Scientist: The target is thioredoxin from Clostridia: MIAMNSETFNQHVSAGERDVLVEFWAPWCVYCRRIAPALERVAEQYEGALAIGTVNIDEEPLLAAREQIEVIPTLILYRNGKALGSIVAPESKARIEEFIRQTRGA

The starting minibinder is: NERREEIKRRIRELIRQLAYVYVKILELGDREAREAFEKAYYRYLRFLYENPDDITEEDIRVLAMKIKIMERYVRFLEREKARRRRRQ

A model of the two together, with the target as the first chain:
């Protein structure tokens, strides 16, 4: 998983060739901590096929504002710099996988 | 001057809003949520008190946005607590 700032977000999301899943989170968010192991397993499963990054909104508030983040945790799937879809507070690896499949392929 | 006084007024408002969110966290009675929030709470207070003359309007907008996300997160926690009580 890639800890993103504005520069690396742009490199992977805007300029990158792969789909990118990005989690917006904060250290004070307990639900964000709870889903972290599941997100790490998703990252291992999709290695090479899907880039997975994280954005700490306490450190990147302008990026969070630009991407219109209102609630955390929020996961957004990007393709060619555009948000394809989002999910708020998924509770399991299975929910994240379902979101990815539905959003990438419909 | 007027701009500086408005910034100071906005800082006081942000401090009050942040304290209000903290009271809501305390009312939830969730130790893990409280401990995680307190770290951010004191960091935001230090920022506001340490060099108030250096705080810009953009700094205020950024912090106001962060506090709003915190408030929405607290409301999410309140809804989860209420949902669990209805099941009991």

Colleague: All the structures and binding effects here come from computation rather than measurement.

Scientist: What does F76->E do, in the binder's third helix?

Colleague: It ranks worse than the starting design. The phenylalanine rests against the target's Y31, while glutamate hardly reaches it, which suggests that this ring prefers a nonpolar neighbour. Salt bridges also rearrange elsewhere.

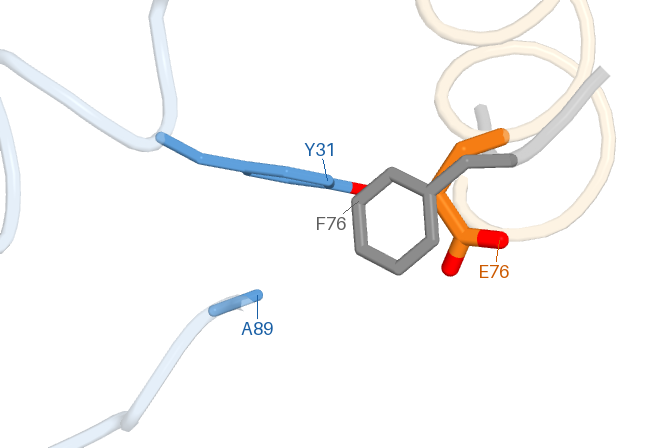
F76->E beside target Y31 and A89, with the old side chain gray, the new one orange and target residues blue. The close-ups each come from a single predicted structure, whose polar contacts are dashed; the text goes by what most predictions agree on, which may be fewer bonds.

Scientist: And M70->R, Y73->F and E80->D together, along that helix?

Colleague: That variant is predicted to bind far more weakly. Binder R70 stays against target W28 and adds a salt bridge to target D58, and binder D80 hydrogen-bonds to target Y31. But without its hydroxyl, binder F73 loses the hydrogen bonds to the target backbone at V30 and Y31. That may be costly, though the three mutations aren't separated.

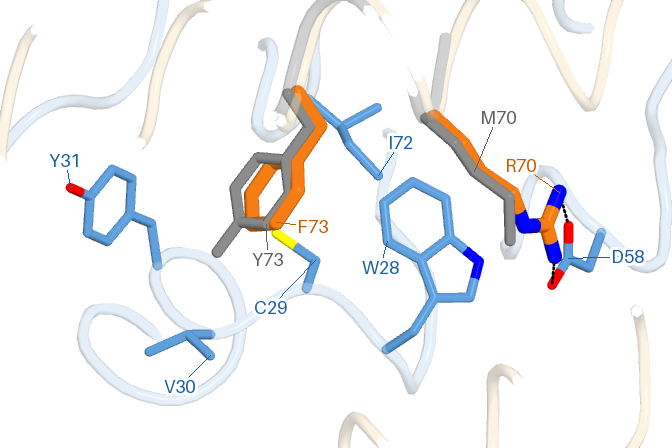
Y73->F and M70->R with target W28, C29, V30, Y31 and D58.

Scientist: What about E58->S, earlier in the third helix?

Colleague: The ranking is essentially unchanged, so the starting design remains the running best. The glutamate only grazes target L62, and serine makes no lasting contact, so there seems little to lose.

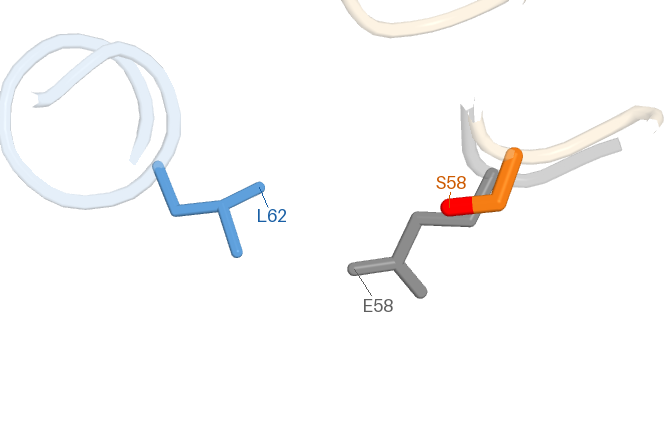
E58->S near target L62.

Scientist: How does A33->S fare, in the second helix?

Colleague: It underperforms in silico. Alanine just brushes target V30, whereas serine hydrogen-bonds to target R33. Meanwhile binder E32 loses target V30 and R34, and binder A40 loses target W28. The new bond apparently doesn't make up for that rearrangement.

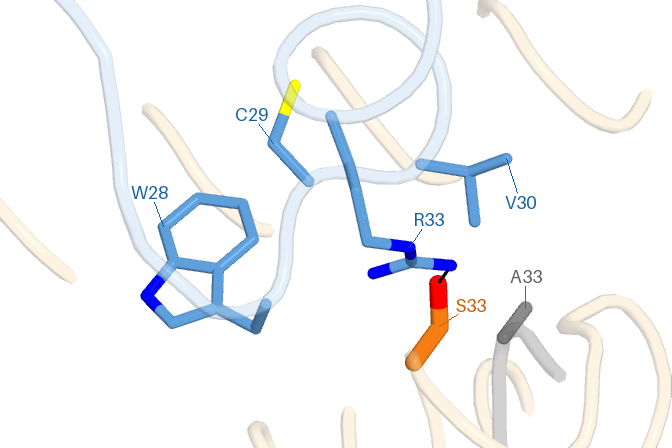
A33->S among target W28, C29, V30 and R33.

Scientist: Suppose A36->E and Y44->F in the second helix accompany K66->L in the third?

Colleague: The variant comes out behind in the prediction. Binder E36 adds target P27 to its contact with W28. However, binder F44 and L66 can't make the hydrogen bonds that tyrosine and lysine offer target D58 and its backbone. Losing both polar partners could explain the result.

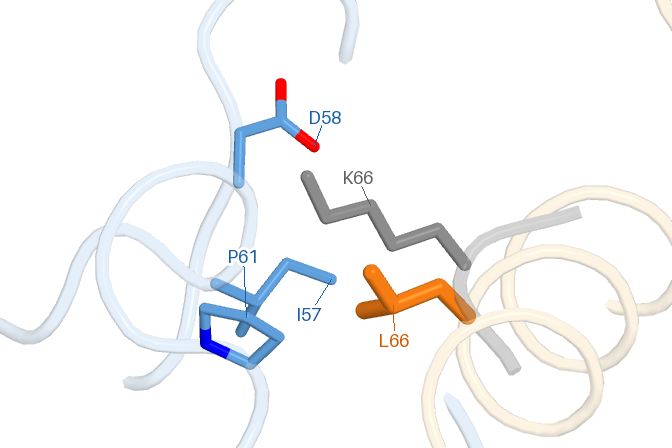
K66->L beside target I57, D58 and P61.

Scientist: What happens with V62->A, in the third helix?

Colleague: It is predicted to bind more tightly and becomes the running best. Alanine keeps valine's contact with target P61, and binder K66 gains a salt bridge to target D58. Perhaps the smaller side chain lets the helix settle more favorably.

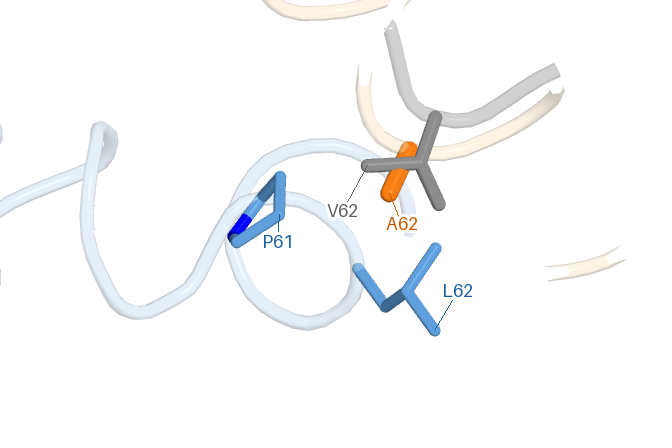
V62->A next to target P61 and L62.

Scientist: With A62 in place, what do R61->V and M70->F do in the same helix?

Colleague: They rank far worse than the running best. Binder position 61 only skims target L62 either way, and binder F70 still meets target W28, but the salt bridge from binder K66 to target D58 disappears. A rigid ring may fit against the tryptophan less well than flexible methionine, though neither mutation is isolated.

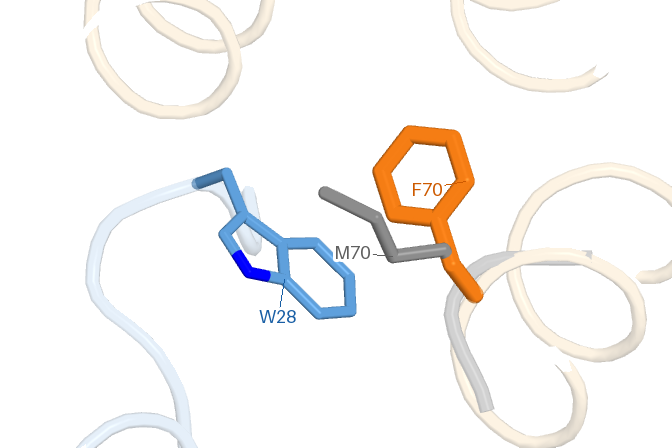
M70->F against target W28.

Scientist: And R72->Q with F76->R, further along that helix?

Colleague: The pair is predicted to bind worse. Binder Q72 largely gives up arginine's contact with target E70. Binder R76 keeps target Y31 and trades contact with A89 for a salt bridge to E91, while binder Y73 loses its hydrogen bond to the Y31 backbone. The added charge pair seems not to cover those losses.

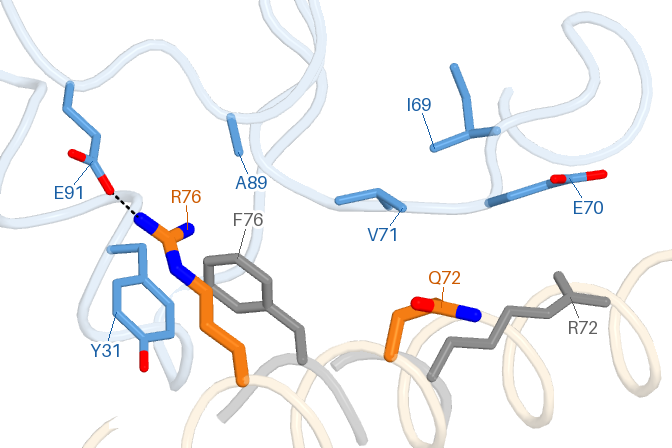
F76->R and R72->Q with target Y31, E70, V71, A89 and E91.

Scientist: How about E80->L, toward the end of the third helix?

Colleague: It comes out about level and isn't kept. Leucine removes a negative charge near target E91 and leans on target Y31. Both sound helpful, so the contacts don't explain the lack of improvement.

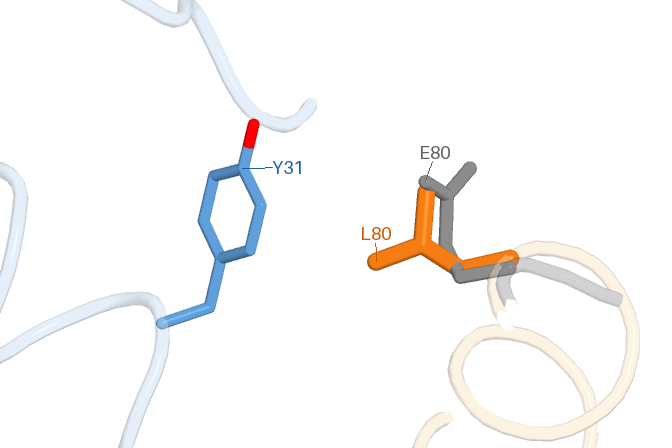
E80->L near target Y31.

Scientist: What does K66->L do alone, on the running best?

Colleague: It is predicted to bind more weakly. Lysine forms a salt bridge with target D58 and a hydrogen bond to its backbone. Leucine touches target I57 and P61 but makes neither bond, and binder I69 loses target W28. I infer that a long, positive side chain suits this acidic spot better.

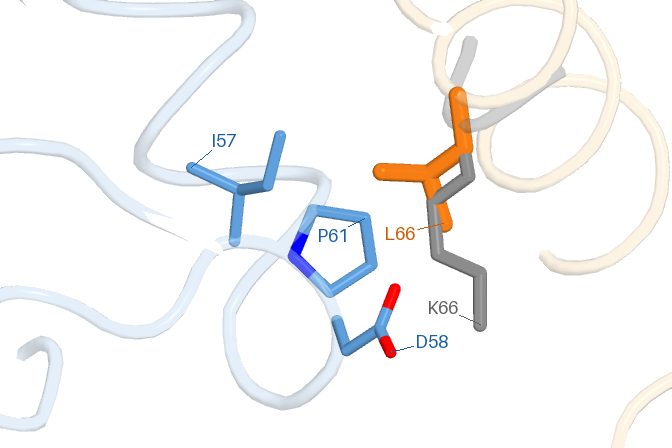
K66->L with target I57, D58 and P61.

Scientist: And A36->W, in the second helix?

Colleague: The prediction shows no real difference, so alanine stays. Tryptophan keeps the contact with target W28 and also reaches target R33. There appears to be room for bulk here, but no reward for it.

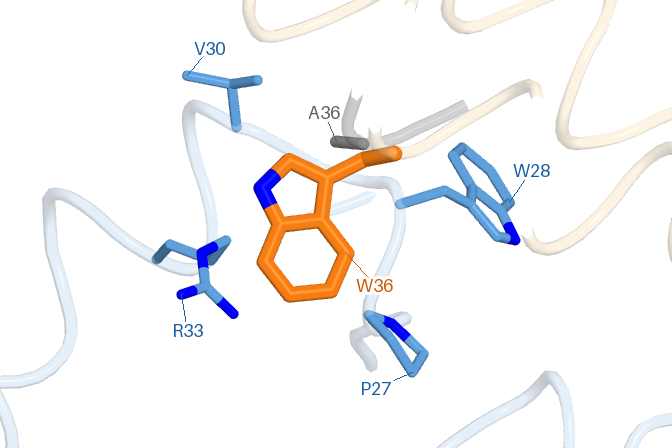
A36->W among target P27, W28, V30 and R33.

Scientist: What if A33->K in the second helix is paired with F76->M in the third?

Colleague: That variant underperforms in silico. Binder K33 makes fuller contact with target V30, and binder M76 holds target Y31 while exchanging A89 for V71. Lysine might be unwelcome near the target's positive R33 and R34, but the contacts show no clear cause.

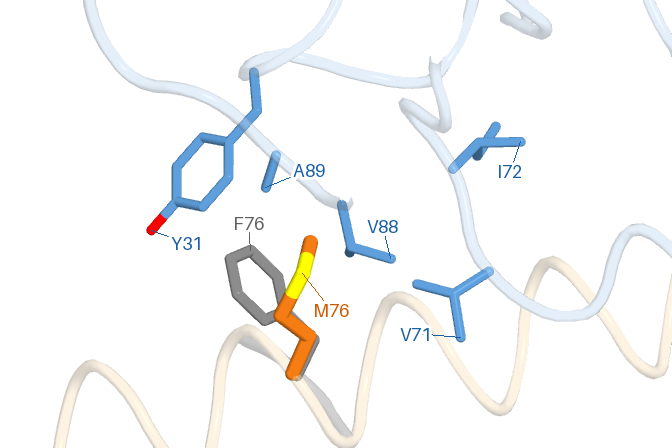
F76->M with target Y31, V71 and A89.

Scientist: How do F37->M and Y44->F do, both in the second helix?

Colleague: Together they outperform the running best in silico and replace it. Methionine lies against target W28, which binder F37 scarcely reaches, and binder R72 gains a salt bridge to target E70. Binder F44 gives up the hydrogen bond to target D58, and binder K66 loses its bonds there too. Those bonds are evidently not indispensable, and better packing around W28 may compensate, though the credit can't be divided.

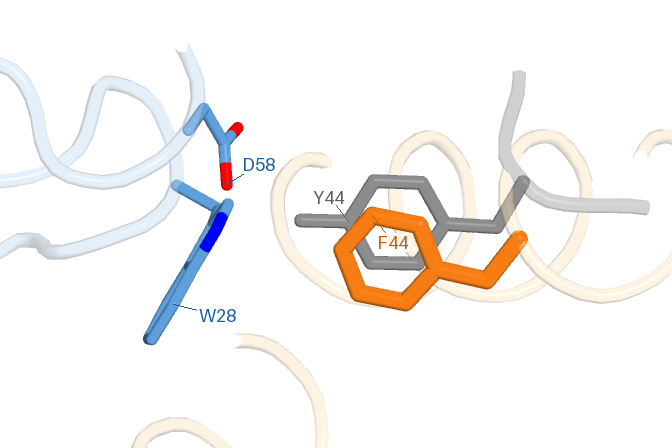
Y44->F near target W28 and D58.

Scientist: On that background, what about A33->G in the second helix, with I69->H and Y73->Q in the third?

Colleague: The variant falls far behind in the prediction. The binder's I69 nestles among target W28, I57 and I72, and histidine keeps only I57 of these, turning toward target A64, A65 and the backbone of target I69. Binder Q73 hydrogen-bonds to the target backbone at I72 instead of V30 and Y31. Glycine offers little contact and tends to destabilize helices. Any of these could contribute.

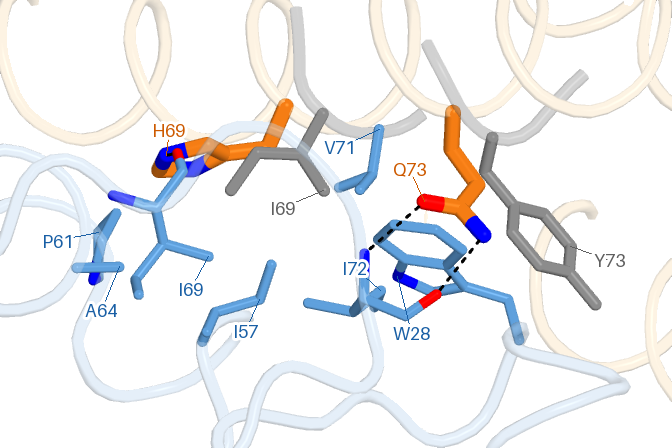
I69->H and Y73->Q with target W28, I57, A64, I69 and I72.

Scientist: And A62->D with M70->Y, in the third helix?

Colleague: They rank far worse, and the prediction can't reliably place the binder, so the new contacts are unknown. In the running best, A62 sits against target P61 and L62, and M70 against target W28. A charge on that nonpolar patch, or a stiff ring beside the tryptophan, could plausibly disrupt the fit.

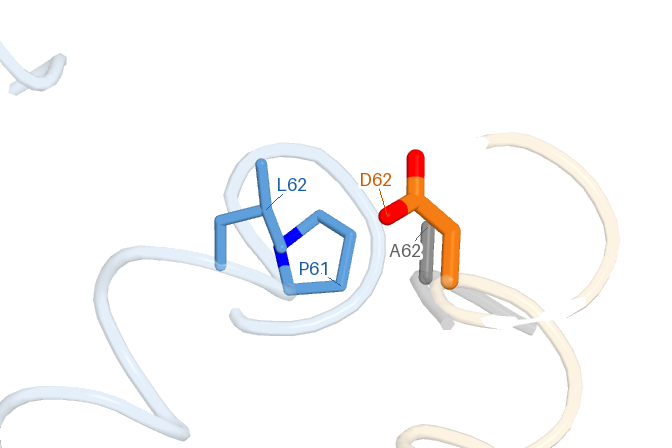
A62->D near target P61 and L62.

Scientist: What about A33->T in the second helix, with Y73->E and F76->V in the third?

Colleague: This variant is predicted to bind better and becomes the running best, with the binder shifting position. Binder T33 hydrogen-bonds to target R33, as serine does, but also contacts target W28. Binder E73 retains tyrosine's contacts with target W28 and C29 and a hydrogen bond to the V30 backbone. Binder V76 keeps a nonpolar side chain against target Y31. With the whole interface adjusting, no single mutation can take the credit.

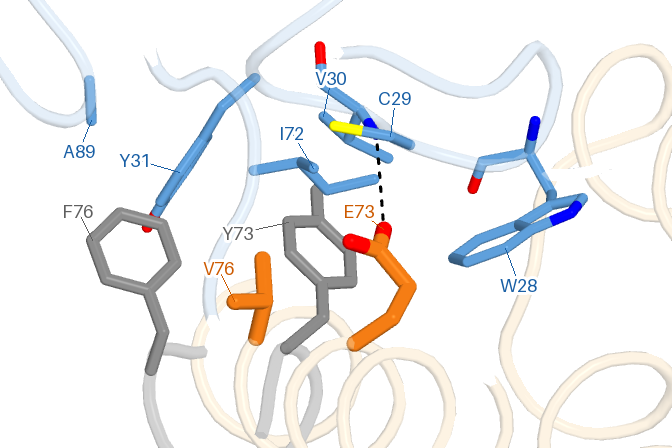
Y73->E and F76->V with target W28, C29, V30, Y31, I72 and A89.

Scientist: Which design is best overall?

Colleague: That last variant, which ranks far better than the start and has a confidently predicted interface. It carries A33->T, F37->M, Y44->F, V62->A, Y73->E and F76->V: NERREEIKRRIRELIRQLAYVYVKILELGDRETREAMEKAYYRFLRFLYENPDDITEEDIRALAMKIKIMEREVRVLEREKARRRRRQ

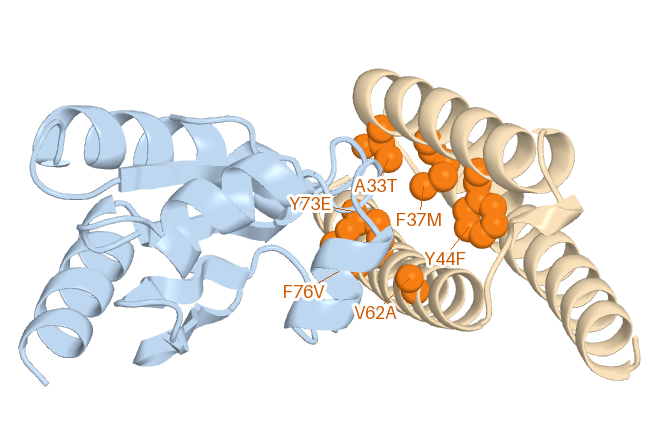
The final complex, with the target pale blue, the binder pale orange and side chains that differ from the start as orange spheres.

Scientist: So what does this target want from a binder?

Colleague: The predictions favor surrounding target W28 with nonpolar surface, supplied by binder T33, A36, M37, I69 and M70, with I69 also reaching target I57 and I72. They favor small alanine at binder position 62 against target P61 and L62, and a nonpolar residue at 76 against target Y31. Binder position 73 seems to need a hydrogen bond to the target's V30 backbone, which tyrosine and glutamate both provide. Around this core, charges are complementary: binder K66 meets target D58, binder R43 meets target E59, and binder D30 and E32 meet target R33.

On the binder, the predictions argue against leucine at 66 and glutamate at 76. Every variant replacing M70 or I69 ranks far worse, though always with other mutations present. An extra contact, such as that from binder W36 or L80, is not enough by itself to improve predicted binding.